Substitutions in a nanobody directed at a GNAT acetyltransferase

A tryptophan on a β-strand is the most distinctive residue of the site studied here, on a GNAT superfamily N-acetyltransferase from Actinomycetota. The rest of the site mixes hydrophobic and charged side chains on helices, strands and loops. The effect of each substitution on binding, like every structure described, was computed rather than measured.

The target sequence was: MHTIRDLLSDGRQPGPEDVVPREPGPGDLGWIVQRNAALYAAEYGGNADYEGLVARIVADDAQDHDRALERVWIAESDGRPVGSVMCVRDEAPATARLRLLLVEPDARGLGIGDRLVTAVVGFARGAGYRDLVLWTNDVLSAARRVCRRHGFDLVAEKPHRSFGRDLVGQDGRLSLDAGIRG

The starting nanobody was: QVQLQESGGGLVMTGGSLRLSCAVSGRRSYAVSAAWFRQAPGKEREFVSGMSFLGGSTYSADSVKDRFTISRDKTKNTVYLQMNSLKPEDTAVYYCAAASRGFFTVYTEESDFRYWGQGTQVTVSS

This is the structural model for those sequences.
Amino acid sequence: MHTIRDLLSDGRQPGPEDVVPREPGPGDLGWIVQRNAALYAAEYGGNADYEGLVARIVADDAQDHDRALERVWIAESDGRPVGSVMCVRDEAPATARLRLLLVEPDARGLGIGDRLVTAVVGFARGAGYRDLVLWTNDVLSAARRVCRRHGFDLVAEKPHRSFGRDLVGQDGRLSLDAGIRG
Amino acid sequence: QVQLQESGGGLVMTGGSLRLSCAVSGRRSYAVSAAWFRQAPGKEREFVSGMSFLGGSTYSADSVKDRFTISRDKTKNTVYLQMNSLKPEDTAVYYCAAASRGFFTVYTEESDFRYWGQGTQVTVSS
């Protein structure tokens, strides 16, 4: 649960509370695939291999979804999807993974990323996970700031050069309150 | 979840060639990078060659970069190591490793990889 103050940070231009995360409806999973692929192509010169990977992740979730351990959120504004995020099981024990966090460029600055990450953290904690992990590039500064505000620690980073750019891949980890579980 | 199976090892004369294969399988196997490591008797396991699946980038250790080539056949979901001009110093157990995180990155450290094969022996005789 979050107060209106927590959602209306100083770096945000708040509007009415009309952006509420919801479960996916028909067409939303396709939207997730298209927007993730298109935005990565624009930023990194991504290709059909990335789009295929995203499509496979989304399709596997749809086919083998565990409502107790996994969830997808769509953020909607004025009848239009403007963001999404997935919480899935990670291969590590008692660990959830935040995947495919996306906020449309024209909807950034409205705290949508914070709302989505808050939803993932709350769900993962309630589902009994010990840790929540993610991976991101350092050039995604807005996503990094959102994750830092939610308490993710940087646990590893790896420099790489892709598409003529020097980038740093970063692994983040949030320890969920294990005191509740023992 | 990701399973790796190496094959193609064996005995070969100095100057010969071998091609190692690593079949990548498993439910929800989202490997985005792979590498070959090797361990000679009495030595620590060392990086040989690696690749990023999404960007196609490769990188090989200096000791093998002119002789070994890593590649991938994504229709078979198989990673290869073509080893040419083999030397007795190349004798080792060769391991395939894969990672399911990080995009466009060629990883080179053991700790970067969560999934490992059982290894295949390569012996280069004089």

Residues are numbered sequentially along each chain, not by an antibody scheme. All substitutions were made in the binder, and each design was built on and compared with the running best.

The first design combined Arg28Asn in CDR1 with Leu54Ile in CDR2. Arg28 had formed a salt bridge with target Glu70 and a hydrogen bond to the Asp64 backbone, while Leu54 lay against target Asp49, Tyr50 and Leu53. Predicted affinity was lower, and the binder could not be placed reliably. An unreplaced salt bridge may have contributed, but the two substitutions were not separated.

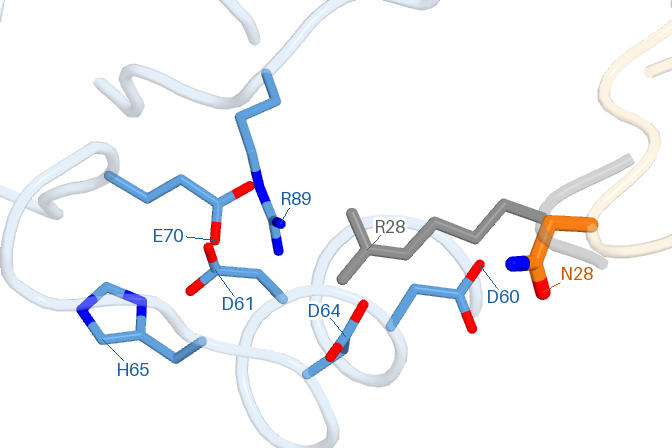
Arg28Asn near target Asp64, Glu70 and Arg89, with the old side chain gray, the new one orange and target residues blue. Here and below, any dashes link polar atoms that lie close in one sampled model; the text goes by what most predictions agree on, which may be fewer bonds.

Thr105Val altered a CDR3 residue that rested on target His160. It was predicted to stabilize the complex and was carried forward. Valine kept that contact, while binder Tyr107 moved from target Lys158 to His160. Exchanging a hydroxyl for a methyl preserves shape, so a less polar surface probably suited the histidine ring.

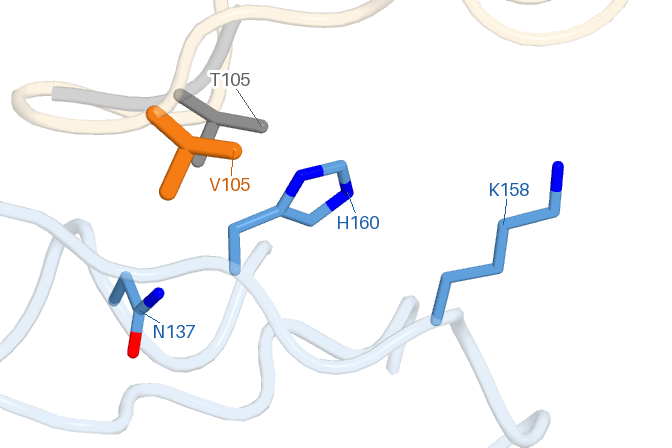
Thr105Val with target Asn137, Lys158 and His160.

Tyr30Gln was next paired with Gly55Arg. In CDR1, Tyr30 had covered helical target residues Leu53, Arg56, Ile57 and Asp60, hydrogen bonding to the last; in CDR2, Gly55 grazed target Asn47. The pair was computed to be strongly unfavorable and gave no dependable binding geometry. Either loss of the ring or crowding at position 55 could have been responsible.

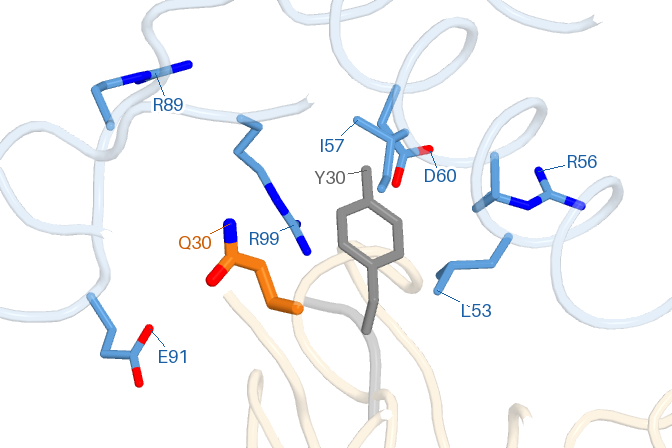
Tyr30Gln with target Leu53, Arg56, Ile57 and Asp60.

Phe103Pro and Glu109Asp both fell in CDR3, where Phe103 contacted target Tyr40, Tyr50, Leu53 and Asp138, and Glu109 formed a salt bridge with target Lys158. Predicted affinity was much lower, and the new contacts were uncertain. Proline removes aromatic surface and aspartate shortens the reach of a charge, so both were plausible causes.

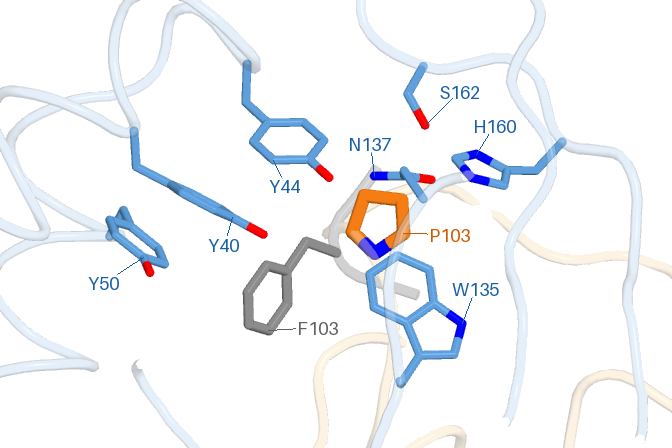
Phe103Pro with target Tyr40, Tyr50 and Trp135.

Tyr30Arg and Glu109Arg replaced the tyrosine on the target helix and the glutamate paired with target Lys158. They were predicted to destabilize the complex severely, and no clear arrangement emerged. Charge reversal may have turned attraction to Lys158 into repulsion, while binder Arg30 would have stood near target Arg56.

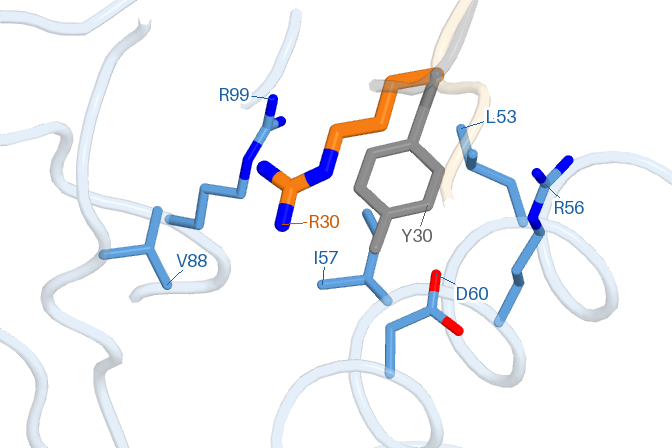
Tyr30Arg laid onto the earlier design's pose, with target Leu53, Arg56, Ile57 and Asp60.

Leu54Thr accompanied Arg114Tyr in CDR3. Leu54 had touched target Asp49 and Tyr50, its backbone bonding to Asn47; Arg114 had formed a salt bridge with target Asp90 and leaned on Glu91. Predicted affinity was higher, and both were kept. In a shifted pose, Thr54 touched target Asp49, and Tyr114 covered target Glu91 and Ala92, bonding to the Glu91 backbone. Binder Ser100 gained hydrogen bonds to target Glu91 and Arg99. The benefit may have come from this repositioning as a whole.

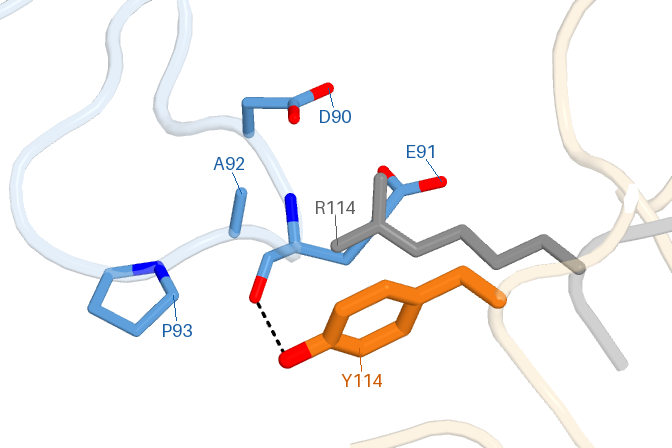
Arg114Tyr with target Asp90, Glu91, Ala92 and Pro93.

Gly55Ala and Arg101Phe followed. Gly55 had skimmed target Asn47 and Asp49, while Arg101 in CDR3 lay on target Trp135 and formed a salt bridge with Asp171, close to the like-charged Arg97. The design was computed to be highly unfavorable, with no trustworthy placement. Phenylalanine cannot pair with aspartate, although losing the flexibility of glycine may also have mattered.

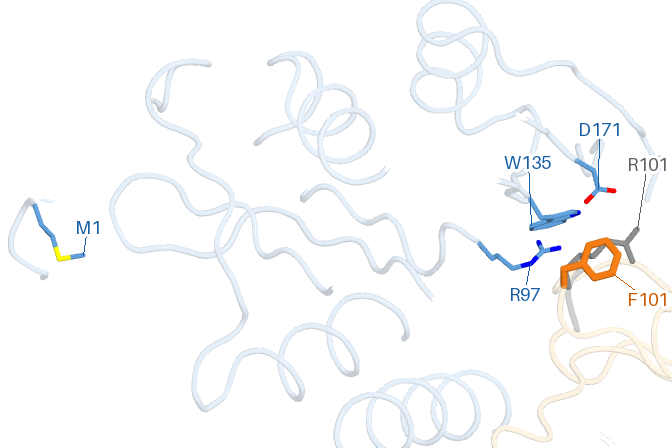
Arg101Phe with target Arg97, Trp135 and Asp171.

Tyr107Leu changed a CDR3 residue that hydrogen bonded to target Trp135 and rested against Lys158. Predicted affinity was far lower. Leucine only brushed Trp135, and binder Thr108 and Tyr114 lost their hydrogen bonds to the target. The longer, hydroxyl-bearing ring probably helped to position the surrounding loop.

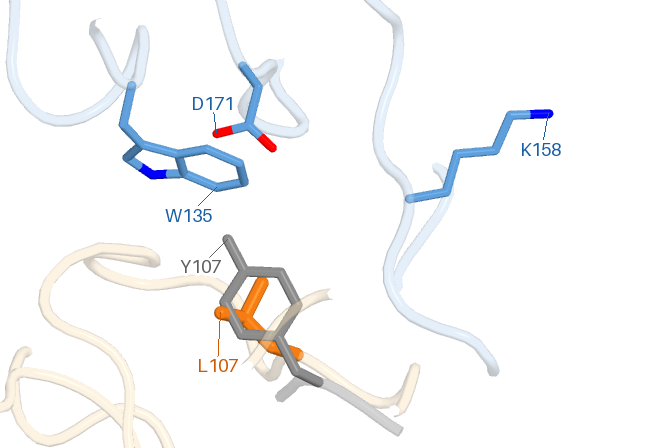
Tyr107Leu with target Trp135, Lys158 and Asp171.

Arg27His in CDR1 was combined with Thr54Lys. Arg27 had made a salt bridge with target Asp64, and Thr54 had contacted target Asp49. The pair was predicted to destabilize the complex greatly, leaving its geometry unresolved. Shorter and mostly neutral, histidine would be expected to pair poorly with Asp64; the contribution of the lysine remained unknown.

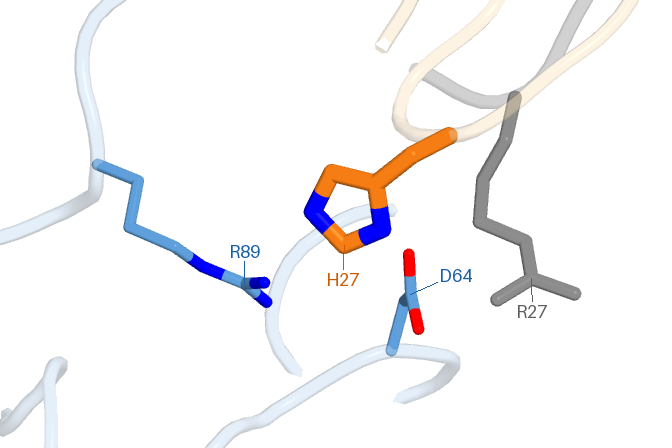
Arg27His with target Asp64 and Arg89.

Thr54Leu restored the original residue beside target Asp49, while Asp112Glu lengthened a CDR3 side chain that scarcely reached target Lys158. This was computed to be favorable and became the running best. Leu54 spanned target Asp49, Tyr50 and Leu53, and Glu112 formed a salt bridge with target Lys158. Broader packing and longer reach may both have helped, and the result suggested that the earlier gain had not depended on threonine.

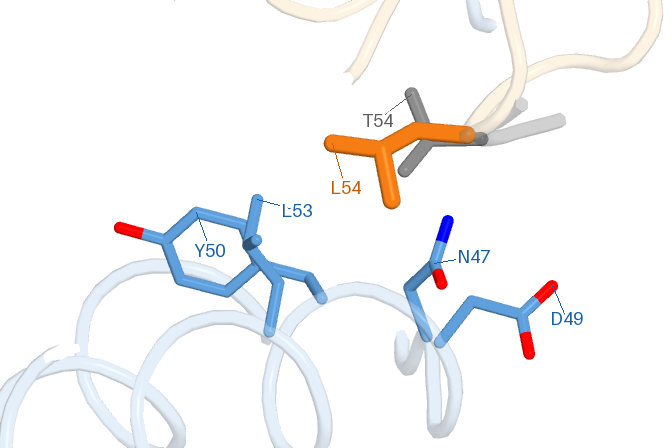
Thr54Leu with target Asn47, Asp49, Tyr50 and Leu53.

Arg28Leu was joined by Phe104Gly in CDR3. Arg28 had engaged target Asp60, Asp64 and Glu70 while lying near the positive Arg89, and Phe104 had contacted target Tyr40 and Phe163. Predicted affinity was higher, and both were retained. Leu28 lay against target Arg56 with a backbone hydrogen bond to Asp60, and the Gly104 backbone bonded to target Ser162. Binder Arg27 took over the bonds to target Glu70 and the Asp64 backbone, which may explain why Arg28 was dispensable here.

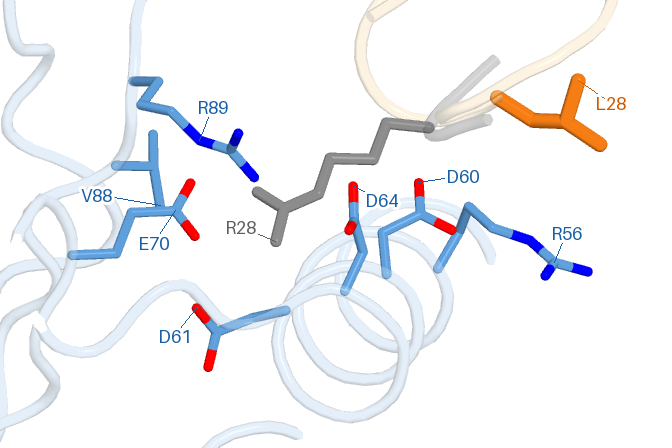
Arg28Leu with target Arg56, Asp60, Asp64, Glu70 and Arg89.

Tyr30Trp and Gly102Asp came next. Tyr30 now rested on target Arg89 and bonded to its backbone, while Gly102 in CDR3 lightly touched target Trp135. The combination was computed to be very unfavorable and could not be positioned with confidence. Both substitutions add bulk, and one may have forced a charge against the tryptophan.

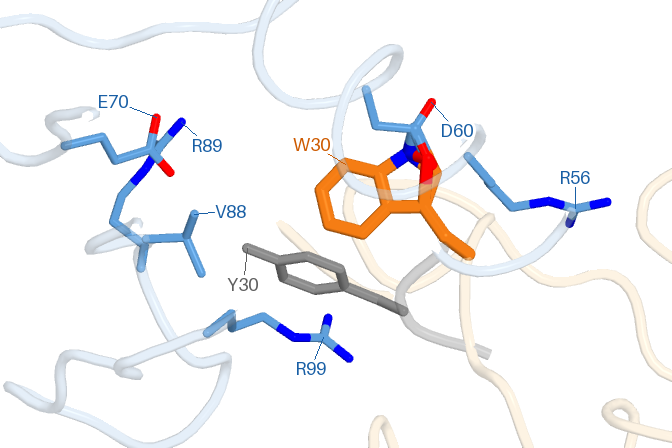
Tyr30Trp with target Asp60, Val88, Arg89 and Arg99.

Ser52Ala removed a hydroxyl from a CDR2 residue with no persistent target contact. Predicted affinity was essentially unchanged, and the running best kept its serine. Alanine likewise found no steady partner, consistent with a peripheral position, although some packing was lost elsewhere.

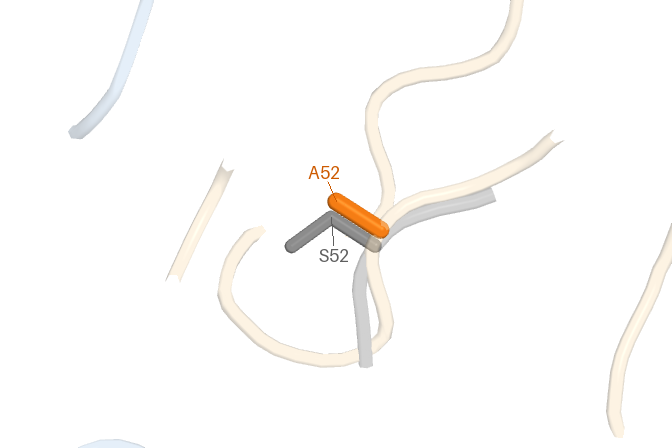
Ser52Ala, with no target residue close enough to be drawn.

Gly102Asp and Gly104Leu replaced the glycines beside target Trp135 and Ser162, respectively. They were predicted to destabilize the complex markedly. Both new side chains met target Trp135, and Leu104 also reached target His160 and Phe163, but binder Arg27 and Leu28 lost hydrogen bonds. The cost of stripping water from aspartate, or the disturbance of CDR1, may have outweighed the added packing.

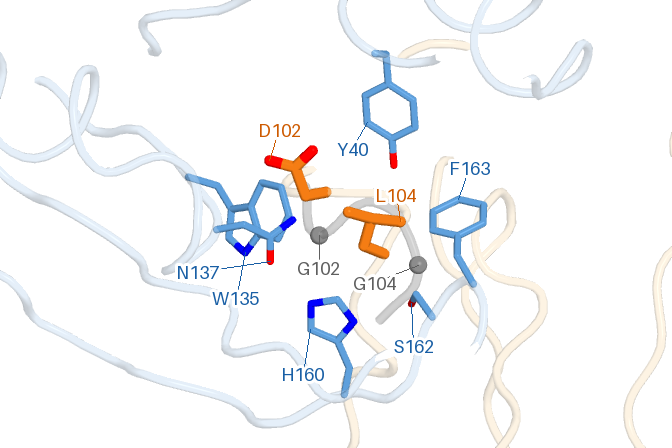
Gly104Leu and Gly102Asp with target Trp135, His160, Ser162 and Phe163.

Thr108Glu and Tyr115Leu changed two CDR3 residues, the first hydrogen bonded to target Lys158 and the second lying against target Glu91. Predicted affinity was much lower. Despite its complementary charge, Glu108 hardly met Lys158. Leu115 still touched Glu91, but CDR1 lost contacts with target Arg56 and Asp60. Geometry may have mattered more than charge at position 108, though neither substitution was tested alone.

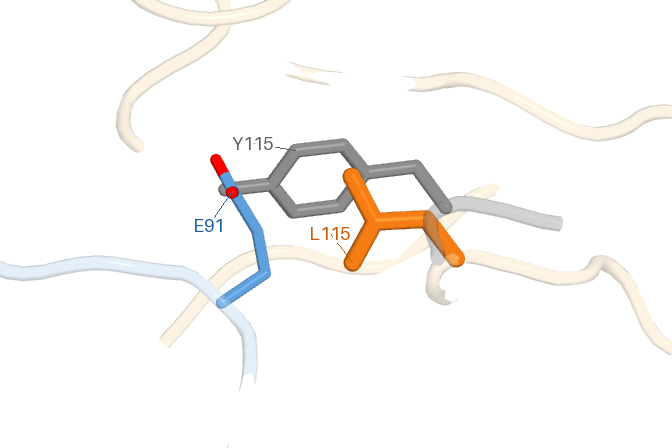
Tyr115Leu with target Glu91.

Phe103Pro was then made by itself, at a stage when the ring contacted target Tyr50, Leu53 and Trp135. It was computed to be strongly unfavorable and yielded no reliable structure for the complex. Proline thus sufficed for a large predicted loss, probably by vacating the hydrophobic patch, constraining the loop, or both.

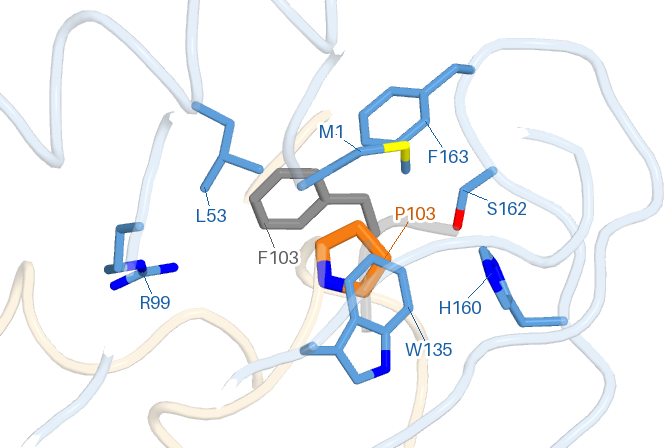
Phe103Pro with target Leu53, Trp135 and Phe163.

Ser29Gly was paired with Gly55His. In CDR1, Ser29 had touched target Arg56 and Ile57 and bonded to Asp60 through both side chain and backbone; Gly55 just reached target Asp49. Predicted affinity was far lower, with the binding mode undefined. The missing hydroxyl offered one explanation, but every design that gave position 55 a side chain had also fared poorly.

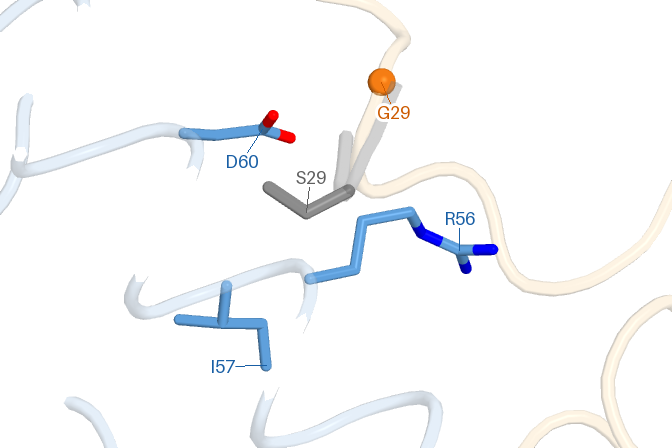
Ser29Gly with target Arg56, Ile57 and Asp60.

Ser100Lys and Phe103Gln replaced the CDR3 serine bonded to target Glu91 and Arg99 and the ring seated on target Tyr50, Leu53 and Trp135. They were predicted to destabilize the complex severely. Lys100 only grazed the serine's partners, and Gln103 kept Leu53 and Trp135 but lost Tyr50. Lost hydrogen bonds and a polar amide in a hydrophobic patch were both likely costs.

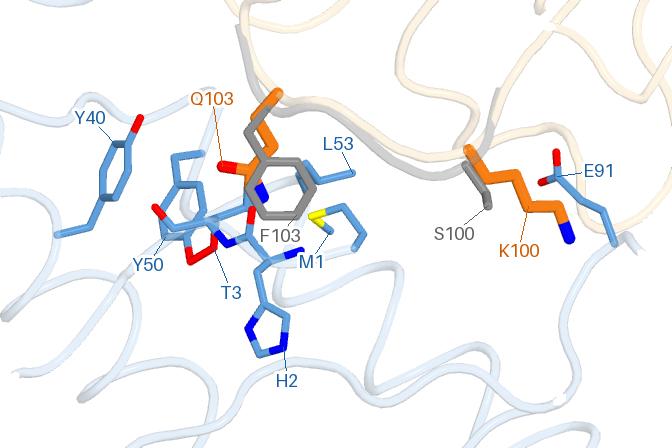
Phe103Gln and Ser100Lys with target Tyr40, Tyr50, Leu53 and Glu91.

The best design overall carried Arg28Leu, Phe104Gly, Thr105Val, Asp112Glu and Arg114Tyr. Its predicted affinity was far higher than that of the starting nanobody, and its interface was modelled with moderate confidence.

Its sequence was: QVQLQESGGGLVMTGGSLRLSCAVSGRLSYAVSAAWFRQAPGKEREFVSGMSFLGGSTYSADSVKDRFTISRDKTKNTVYLQMNSLKPEDTAVYYCAAASRGFGVVYTEESEFYYWGQGTQVTVSS

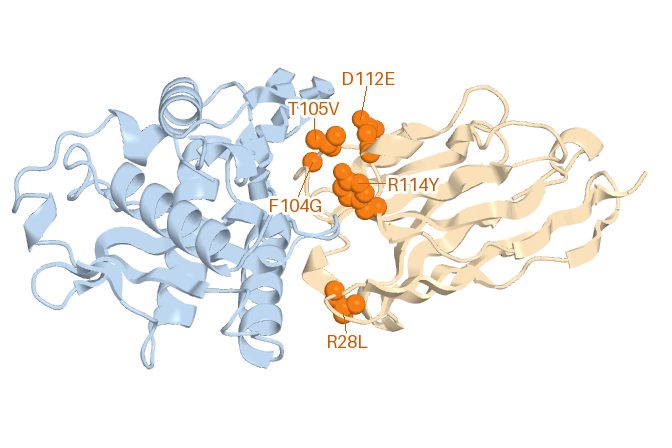
The final complex, with the target pale blue, the binder pale orange and side chains that differ from the start as orange spheres.

Taken together, the predictions favored a CDR3 that covered the surface around target Trp135. The clearest evidence came from single substitutions, which supported binder Phe103 against target Tyr50, Leu53 and Trp135, a nonpolar Val105 on target His160, and Tyr107 beside target Lys158. Paired substitutions suggested a rim of mostly polar binder residues: Arg27 for target Asp64 and Glu70, Ser29 for Asp60, Ser100 and Tyr114 for Glu91, Arg101 for Asp171, and Thr108 and Glu112 for Lys158. They were also consistent with leucine at binder positions 28 and 54, tyrosine at 30 and glycine at 104.

The predictions disfavored proline at binder position 103 and leucine at 107. Less certainly, because these changes came in pairs, they argued against side chains at 55, aspartate at 102, glutamine at 103, replacement of Glu109, and long charged residues where a short hydroxyl already reached the target.